Nanobody design against a tail assembly chaperone

Target sequence: MEIELNINGEIKKFTRTKPLSLADTLLALELQLKQQKRAEKESETAKDLKDNLSDICEFLSKFFDNQFSLKEAYEGLDPKSIATVNRFVEQALGGEDENL

Starting nanobody (VHH): EVQLLESGGGEVQPGGSLRLSCAASGFTISSVPSSWYRQAPGKQREWVSTIISRRLIYYAESVKGRFTISRDNAKNTLYLQMSSLRAEDTAVYYCAAISPEREGSLLFFKHFFDYWGQGTLVTVKP

Computed backbone of the complex, before any changes:
Amino acid sequence: MEIELNINGEIKKFTRTKPLSLADTLLALELQLKQQKRAEKESETAKDLKDNLSDICEFLSKFFDNQFSLKEAYEGLDPKSIATVNRFVEQALGGEDENL
Amino acid sequence: EVQLLESGGGEVQPGGSLRLSCAASGFTISSVPSSWYRQAPGKQREWVSTIISRRLIYYAESVKGRFTISRDNAKNTLYLQMSSLRAEDTAVYYCAAISPEREGSLLFFKHFFDYWGQGTLVTVKP
Repeated sequence: MEIELNINGEIKKFTRTKPLSLADTLLALELQLKQQKRAEKESETAKDLKDNLSDICEFLSKFFDNQFSLKEAYEGLDPKSIATVNRFVEQALGGEDENL
Repeated sequence: EVQLLESGGGEVQPGGSLRLSCAASGFTISSVPSSWYRQAPGKQREWVSTIISRRLIYYAESVKGRFTISRDNAKNTLYLQMSSLRAEDTAVYYCAAISPEREGSLLFFKHFFDYWGQGTLVTVKP
């Protein structure tokens, strides 16, 4: 599993090679619970949006063994790569690809 | 051109079941976050459920254990299976999807859904 971040104007690639474990499942479940609580709010604020992006970046940093910080993920992740983060969360929850 | 077409609403007795359908055209429903919302008379539209993928599925606490969201890729259709229906479930139900062209779509708040159906009425009789 790999992800690219723009760090100080340079594209850097990070690789996760260790097997998925229940620790990864817990990270994914914690993210899901936070997202559910935000979706149930009647009014969404700028803080809610920032907190959601922060939670996503925290998951990503921990999933890659802190090879990069939350701040580096937040500042360096291409917005198009959020779909890739969704796939990592899926794999942590069940370890399978979407519909082959 | 993107369209969402809801069906399956109607009147049902308390404890009954209904299956709502949302046929999508102009995009692939399984490629984007897709949601059900509902609006009861005099209330704000409230979130019901979101499916991002087979493992990324979320439910509002008020419907958890009673409602099931799903997608059929062959029919390009989003579903909501409702069971154990209660009077408080009476509402217009809307399906919604995030545009395939939108970036950053782990955000599934109602303000970030680009496409909405016209709604289907579910009435749970007294």

The site on the chaperone was mostly helical. The nanobody's CDR2 lay against target Q32, Q36 and the stretch from N86 to L93, its framework met target Q36, A39 and E40, and CDR3 spread mostly hydrophobic side chains over target A39, L49, I56 and I82. Residues are numbered sequentially along each chain, with no antibody scheme. All structures and effects on binding here were computed, and none has been checked by experiment.

Round 1 made two CDR3 swaps, E103->D and S105->R, and left predicted binding about the same. Binder E103 and S105 had only grazed target K80 and I82, respectively. D103 brushed target A83, and R105 found no lasting partner, so there was probably little to lose. The starting design stayed the current lead.

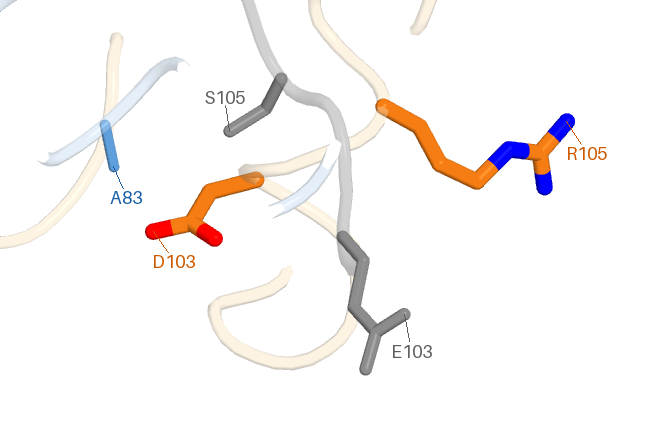
E103->D and S105->R near target A83, with the old binder laid onto the new pose, old side chains in gray, new ones in orange and target residues in blue. Here and below, any dashes link polar atoms that lie close in one sampled model; the text goes by what most predictions agree on, which may be fewer bonds.

Round 2 paired R55->L in CDR2 with F109->W in CDR3 and came out level in the prediction. Leucine kept arginine's packing against target E90 and L93, suggesting that a long nonpolar stem could serve without the charge. Binder F109 had lain against target R38, E44, D48 and L49, whereas W109 rested on A39 in a shifted pose. Neither swap was kept.

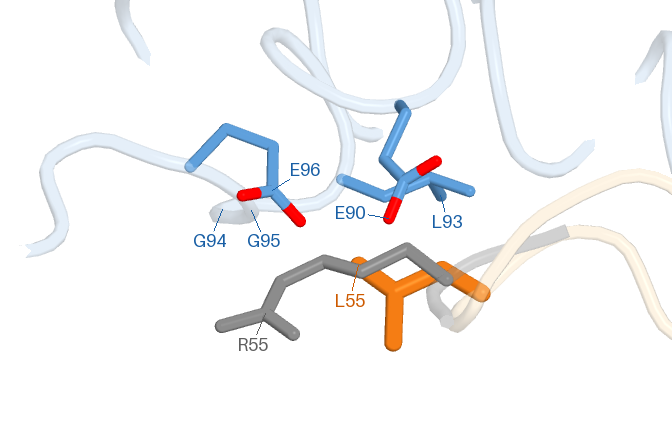
R55->L beside target E90, L93, G94, G95 and E96.

Round 3, R55->N with L107->N, gave a large predicted loss. Binder R55 had stretched along target E90, L93 and G94, and L107 in CDR3 had touched target N52. The variant could not be placed reliably. Short, polar asparagine may have offered too little packing surface at either position.

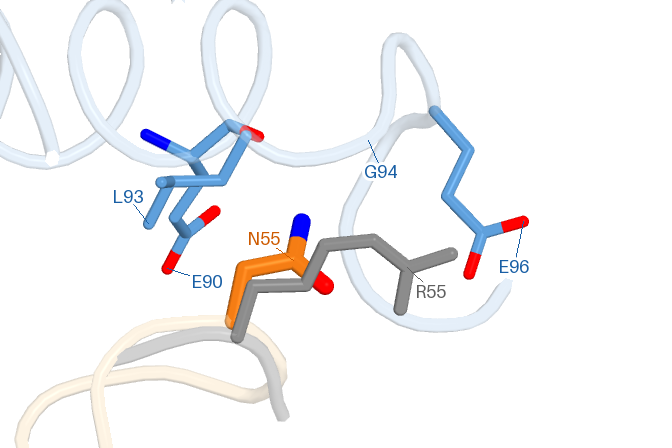
R55->N laid onto the earlier pose, with target E90, L93, G94 and E96.

Round 4 tried H111->I alone, with no real change in predicted binding. This CDR3 position moved from target E44 to L49, a natural partner for isoleucine. Elsewhere, salt bridges formed while binder W47 and S53 lost some packing, and these changes may have cancelled. The current lead stood.

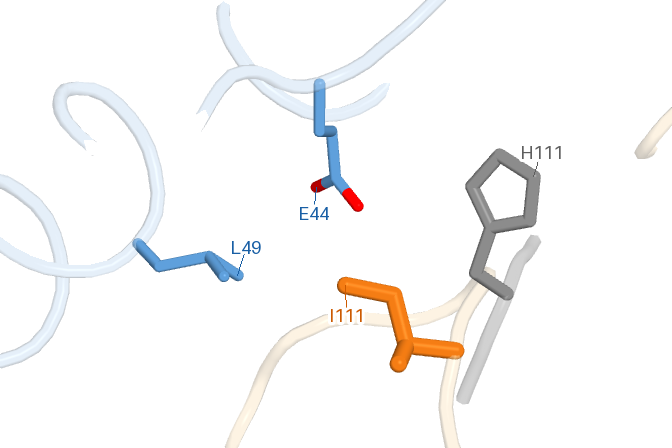
H111->I with target E44 and L49.

In round 5, L107->Q with F109->W was neither favored nor disfavored by the calculation. Binder L107's packing against target N52 gave way to glancing contacts with target N52, L53 and I82. W109 again settled on target A39, and binder K110 gained a hydrogen bond to that residue's backbone. Position 107 evidently tolerated a polar residue in this pairing, but the pair was not carried forward.

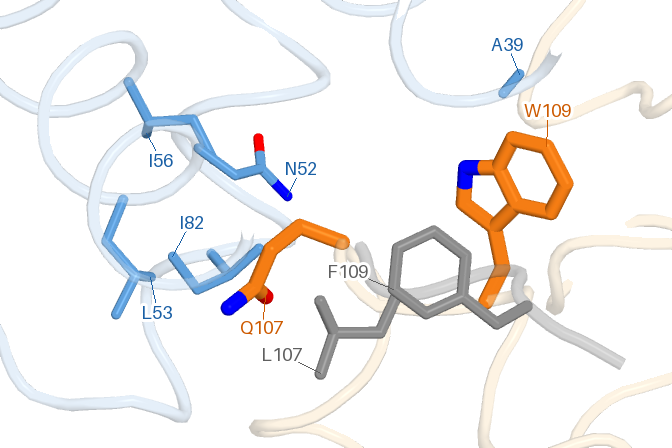
L107->Q and F109->W with target A39, N52, L53, I56 and I82, the old binder laid onto the new pose.

Round 6, L56->F, was predicted to bind far more weakly. Binder L56 in CDR2 had sat among target Q32, N86 and V89, bridging two helical stretches. No dependable pose emerged with phenylalanine. Since both residues are hydrophobic, the likely trouble was fitting a larger, rigid ring into that space.

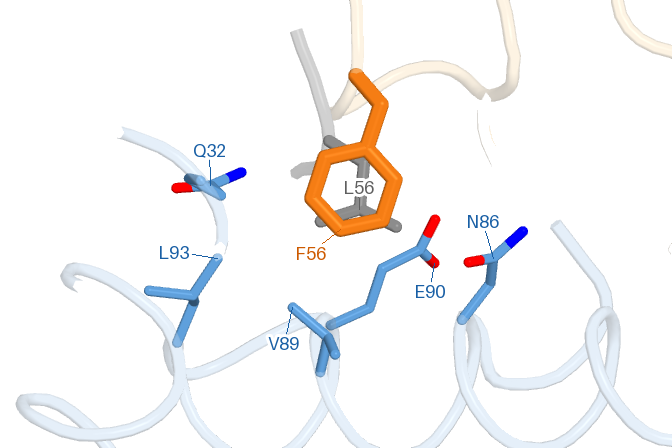
L56->F among target Q32, N86, V89, E90 and L93.

Round 7 combined Y58->N and L106->Q and came out behind in the prediction. Binder Y58 in CDR2 had rested against target Q32 and Q36, and L106 in CDR3 against target I56, I82 and N86. The new pose was uncertain. Both swaps traded packing surface for an amide, and either could have been responsible.

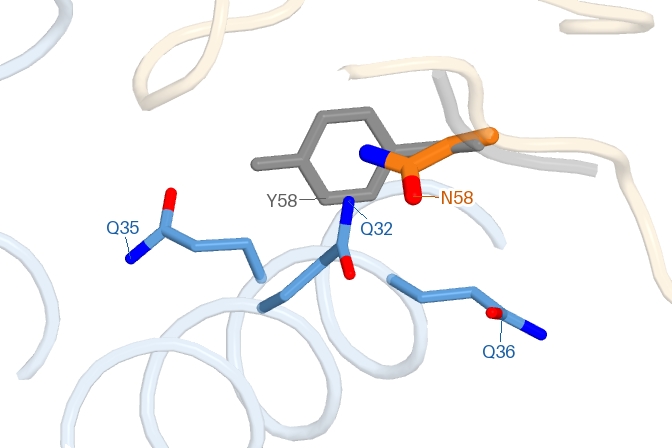
Y58->N with target Q32, Q35 and Q36.

Round 8, R55->G with L106->S, was predicted to impair binding severely. No reliable placement was found. Glycine removed the side chain that had covered target E90 and L93, and serine was presumably too small and polar for target I56 and I82. The two effects could not be separated.

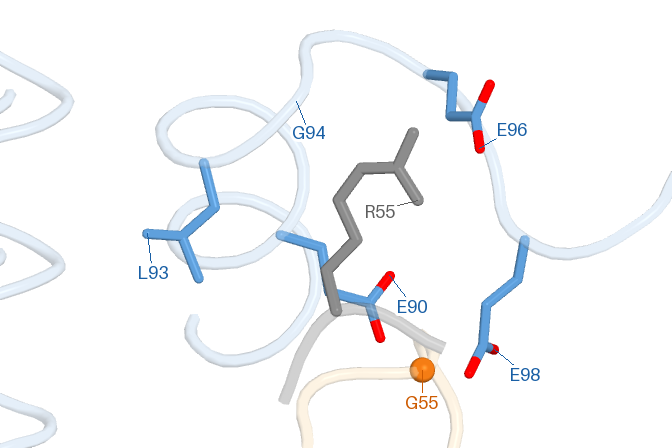
R55->G laid onto the earlier pose, with target E90, L93, G94, E96 and E98.

Round 9 introduced I52->D and L56->W in CDR2, and the calculation strongly disfavored them. Binder I52 had only skimmed target N86 and E98, and the variant had no settled pose. Aspartate near an acidic residue may have hurt, while tryptophan fitted the idea from round 6 that binder position 56 had little room for a ring.

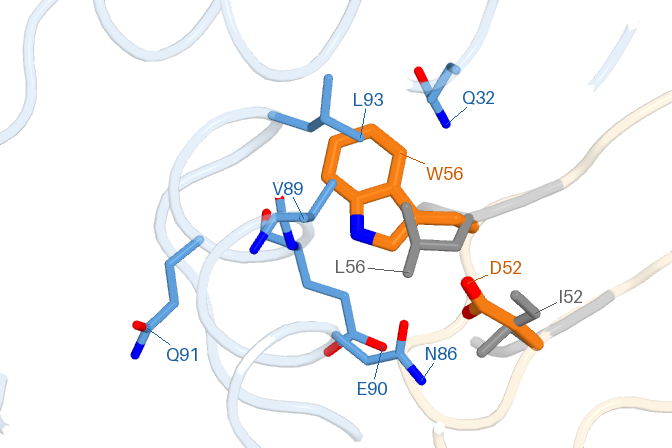
I52->D and L56->W laid onto the earlier pose, with target Q32, N86, V89, E90, Q91 and L93.

Round 10, I52->Y with F109->N, came out far behind in the prediction. Its contacts could not be read with confidence. Asparagine lacked the broad aromatic face shared by phenylalanine and tryptophan at binder position 109, although crowding by the tyrosine was also possible.

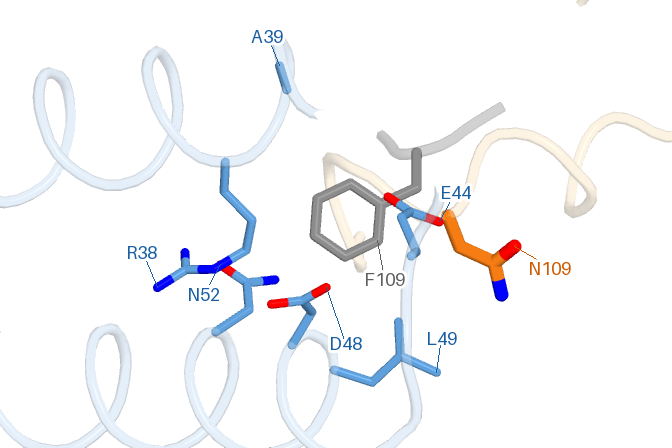
F109->N with target R38, A39, E44, D48, L49 and N52.

In round 11, S53->N and Y58->Q brought a large predicted loss. Binder S53 had hydrogen-bonded to target E90 and touched E98. The variant found no convincing pose, perhaps because asparagine upset that bond's geometry, or because glutamine could not replace the tyrosine ring against target Q32 and Q36. The starting design was still the current lead.

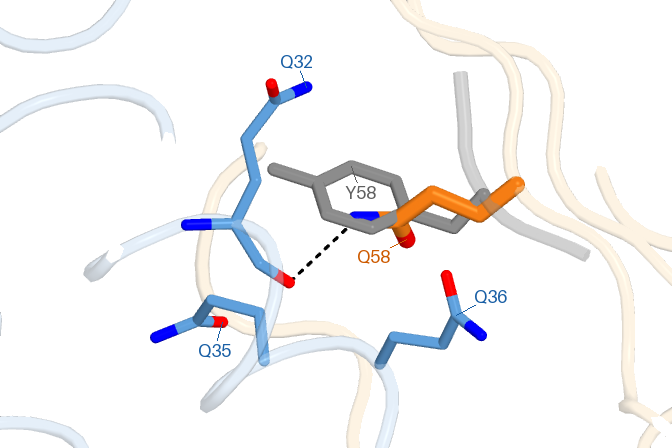
Y58->Q beside target Q32, Q35 and Q36.

Round 12 joined L106->F to F109->W and was predicted to bind more tightly. The pose shifted, leaving W109 on target A39 and F106 only lightly touching target I82 and N86, where leucine had packed. Binder R55 and K64 gained salt bridges to target E90 and E40, respectively, and binder I52 met target N86, while binder W47 and S53 lost some packing. Both bridges and W109 had appeared before without a predicted gain, so the contacts did not fully explain the result. The pair became the current lead, with neither swap tested alone.

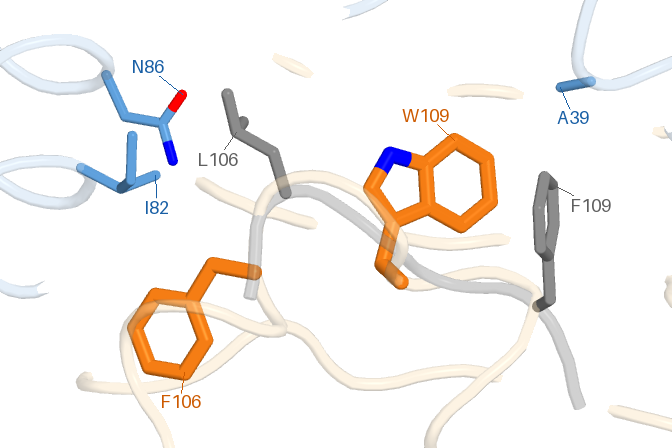
L106->F and F109->W with target A39, I82 and N86, the old binder laid onto the new pose.

Round 13 made one CDR2 swap, Y59->G, for a predicted gain. Both residues hydrogen-bonded to target Q36 through their backbone, so the ring was not needed for that contact. Glycine may have let the backbone relax, but no change in contacts accounted for the gain. G59 joined the current lead.

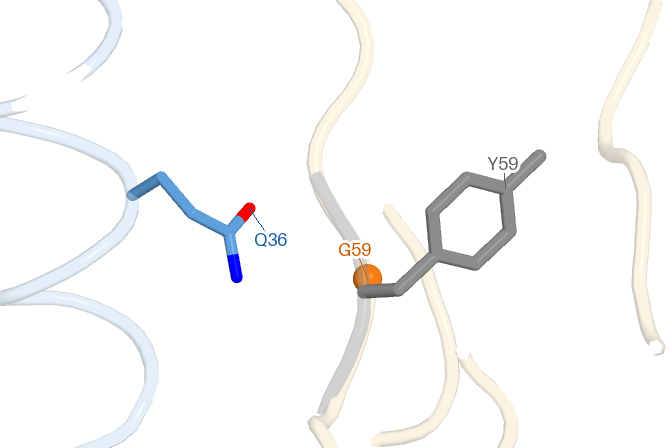
Y59->G next to target Q36.

Round 14, Y58->P, was strongly disfavored by the calculation. In the current lead, binder Y58 lay across target Q32, Q35 and Q36 and hydrogen-bonded to Q35. The proline variant had no trustworthy pose. It lost both aromatic ring and hydroxyl, and probably also distorted the backbone beside G59.

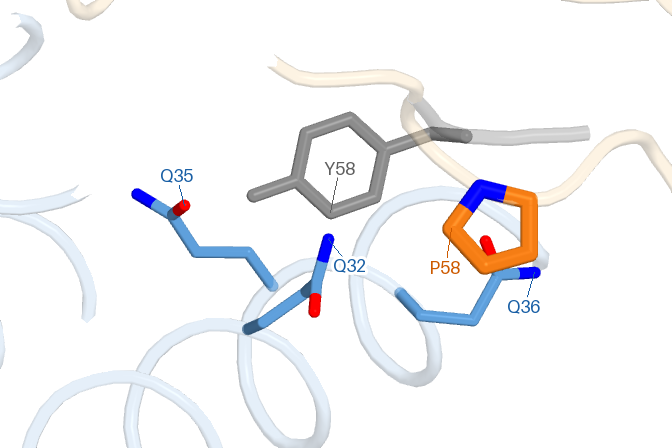
Y58->P laid onto the earlier pose, with target Q32, Q35 and Q36.

Round 15 paired S30->Y with Y58->H and was predicted to bind more weakly. Binder S30 in CDR1 had grazed target N99, while Y30 held no steady contact. H58 kept packing against target Q35 and Q36, but lost Q32 and moved its hydrogen bond from Q35 to Q36. The smaller ring plausibly covered the glutamines less well, though Y30 could have contributed. Both swaps were dropped.

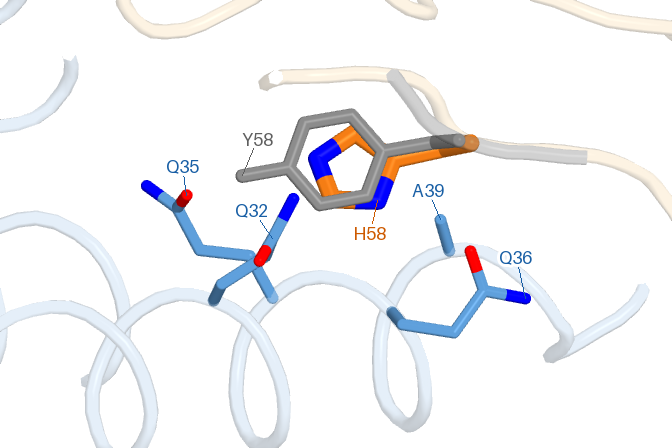
Y58->H with target Q32, Q35, Q36 and A39.

Round 16, S105->N with F112->N in CDR3, was predicted to improve binding greatly. Neither old residue had a steady target contact in the current lead. N105 now lay against target P79 and K80, while N112 still had no stable partner. Binder E103 gained a salt bridge to target K80, and binder G104 a backbone-to-backbone hydrogen bond with target A83, although binder L107 lost its backbone bond to target N52. This anchoring of the loop pointed toward N105, but N112 might have helped reshape it. Both entered the current lead.

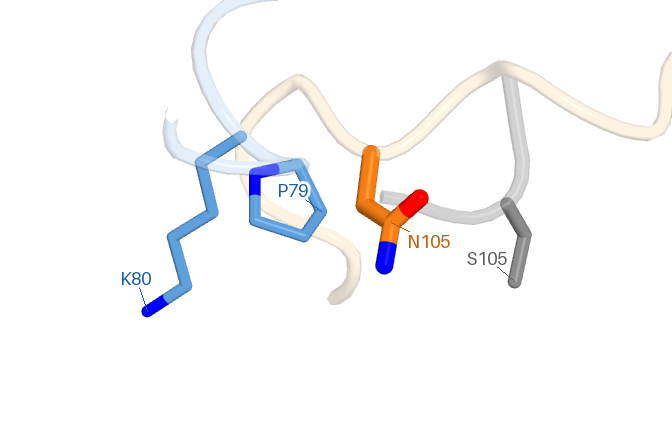
S105->N with target P79 and K80, the old binder laid onto the new pose.

Round 17 made V32->T and S34->T in CDR1, and the predicted loss was large. Neither position held a target contact before or after. Yet binder E103 lost its salt bridge to target K80, G104 its bond to target A83, and N105 its packing against target P79. One or both CDR1 residues may have supported CDR3 from within the nanobody. The swaps were discarded.

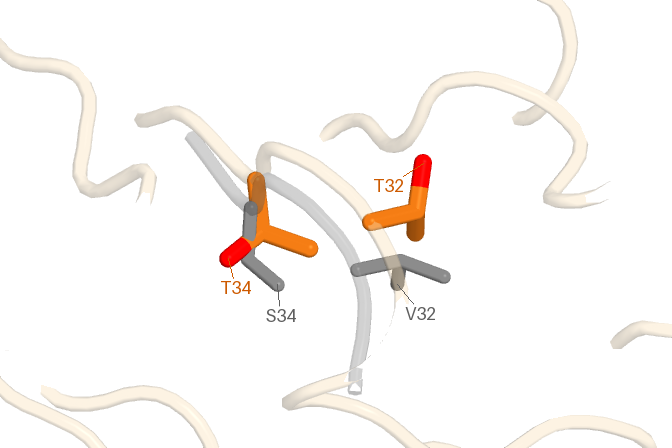
V32->T and S34->T, with no target residue close enough to draw.

The round 16 design was the best overall and was predicted to bind far more tightly than the start, with a confidently modelled interface. It carried Y59->G, S105->N, L106->F, F109->W and F112->N.

Final nanobody: EVQLLESGGGEVQPGGSLRLSCAASGFTISSVPSSWYRQAPGKQREWVSTIISRRLIYGAESVKGRFTISRDNAKNTLYLQMSSLRAEDTAVYYCAAISPEREGNFLFWKHNFDYWGQGTLVTVKP

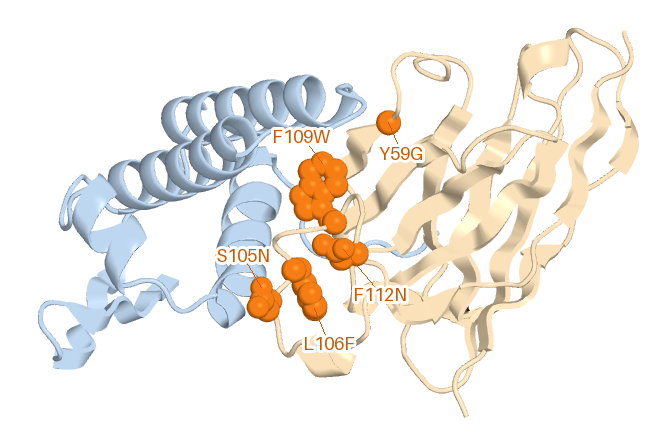
The final complex, with the target pale blue, the binder pale orange and side chains that differ from the start as orange spheres.

For this target, the predictions favored a closely fitted CDR2: leucine at binder position 56 against target N86 and V89, tyrosine at 58 across target Q32, Q35 and Q36, and arginine, or possibly leucine, at 55 along target E90 and L93. Binder S53 supplied a hydrogen bond to target E90, and position 59 needed only its backbone. In CDR3 they favored a hydrophobic residue at 106, an aromatic one at 109, and asparagines at 105 and 112 together, with the loop reaching target P79, K80 and A83. Binder R55, K64 and E103 met opposite charges at target E90, E40 and K80.

The calculation disfavored aromatic rings at binder position 56 and every variant that replaced Y58. On the less certain evidence of paired swaps, it also argued against glycine or asparagine at 55, aspartate or tyrosine at 52, polar residues at 106 and 109, and changing V32 and S34 together, even though neither held onto the target.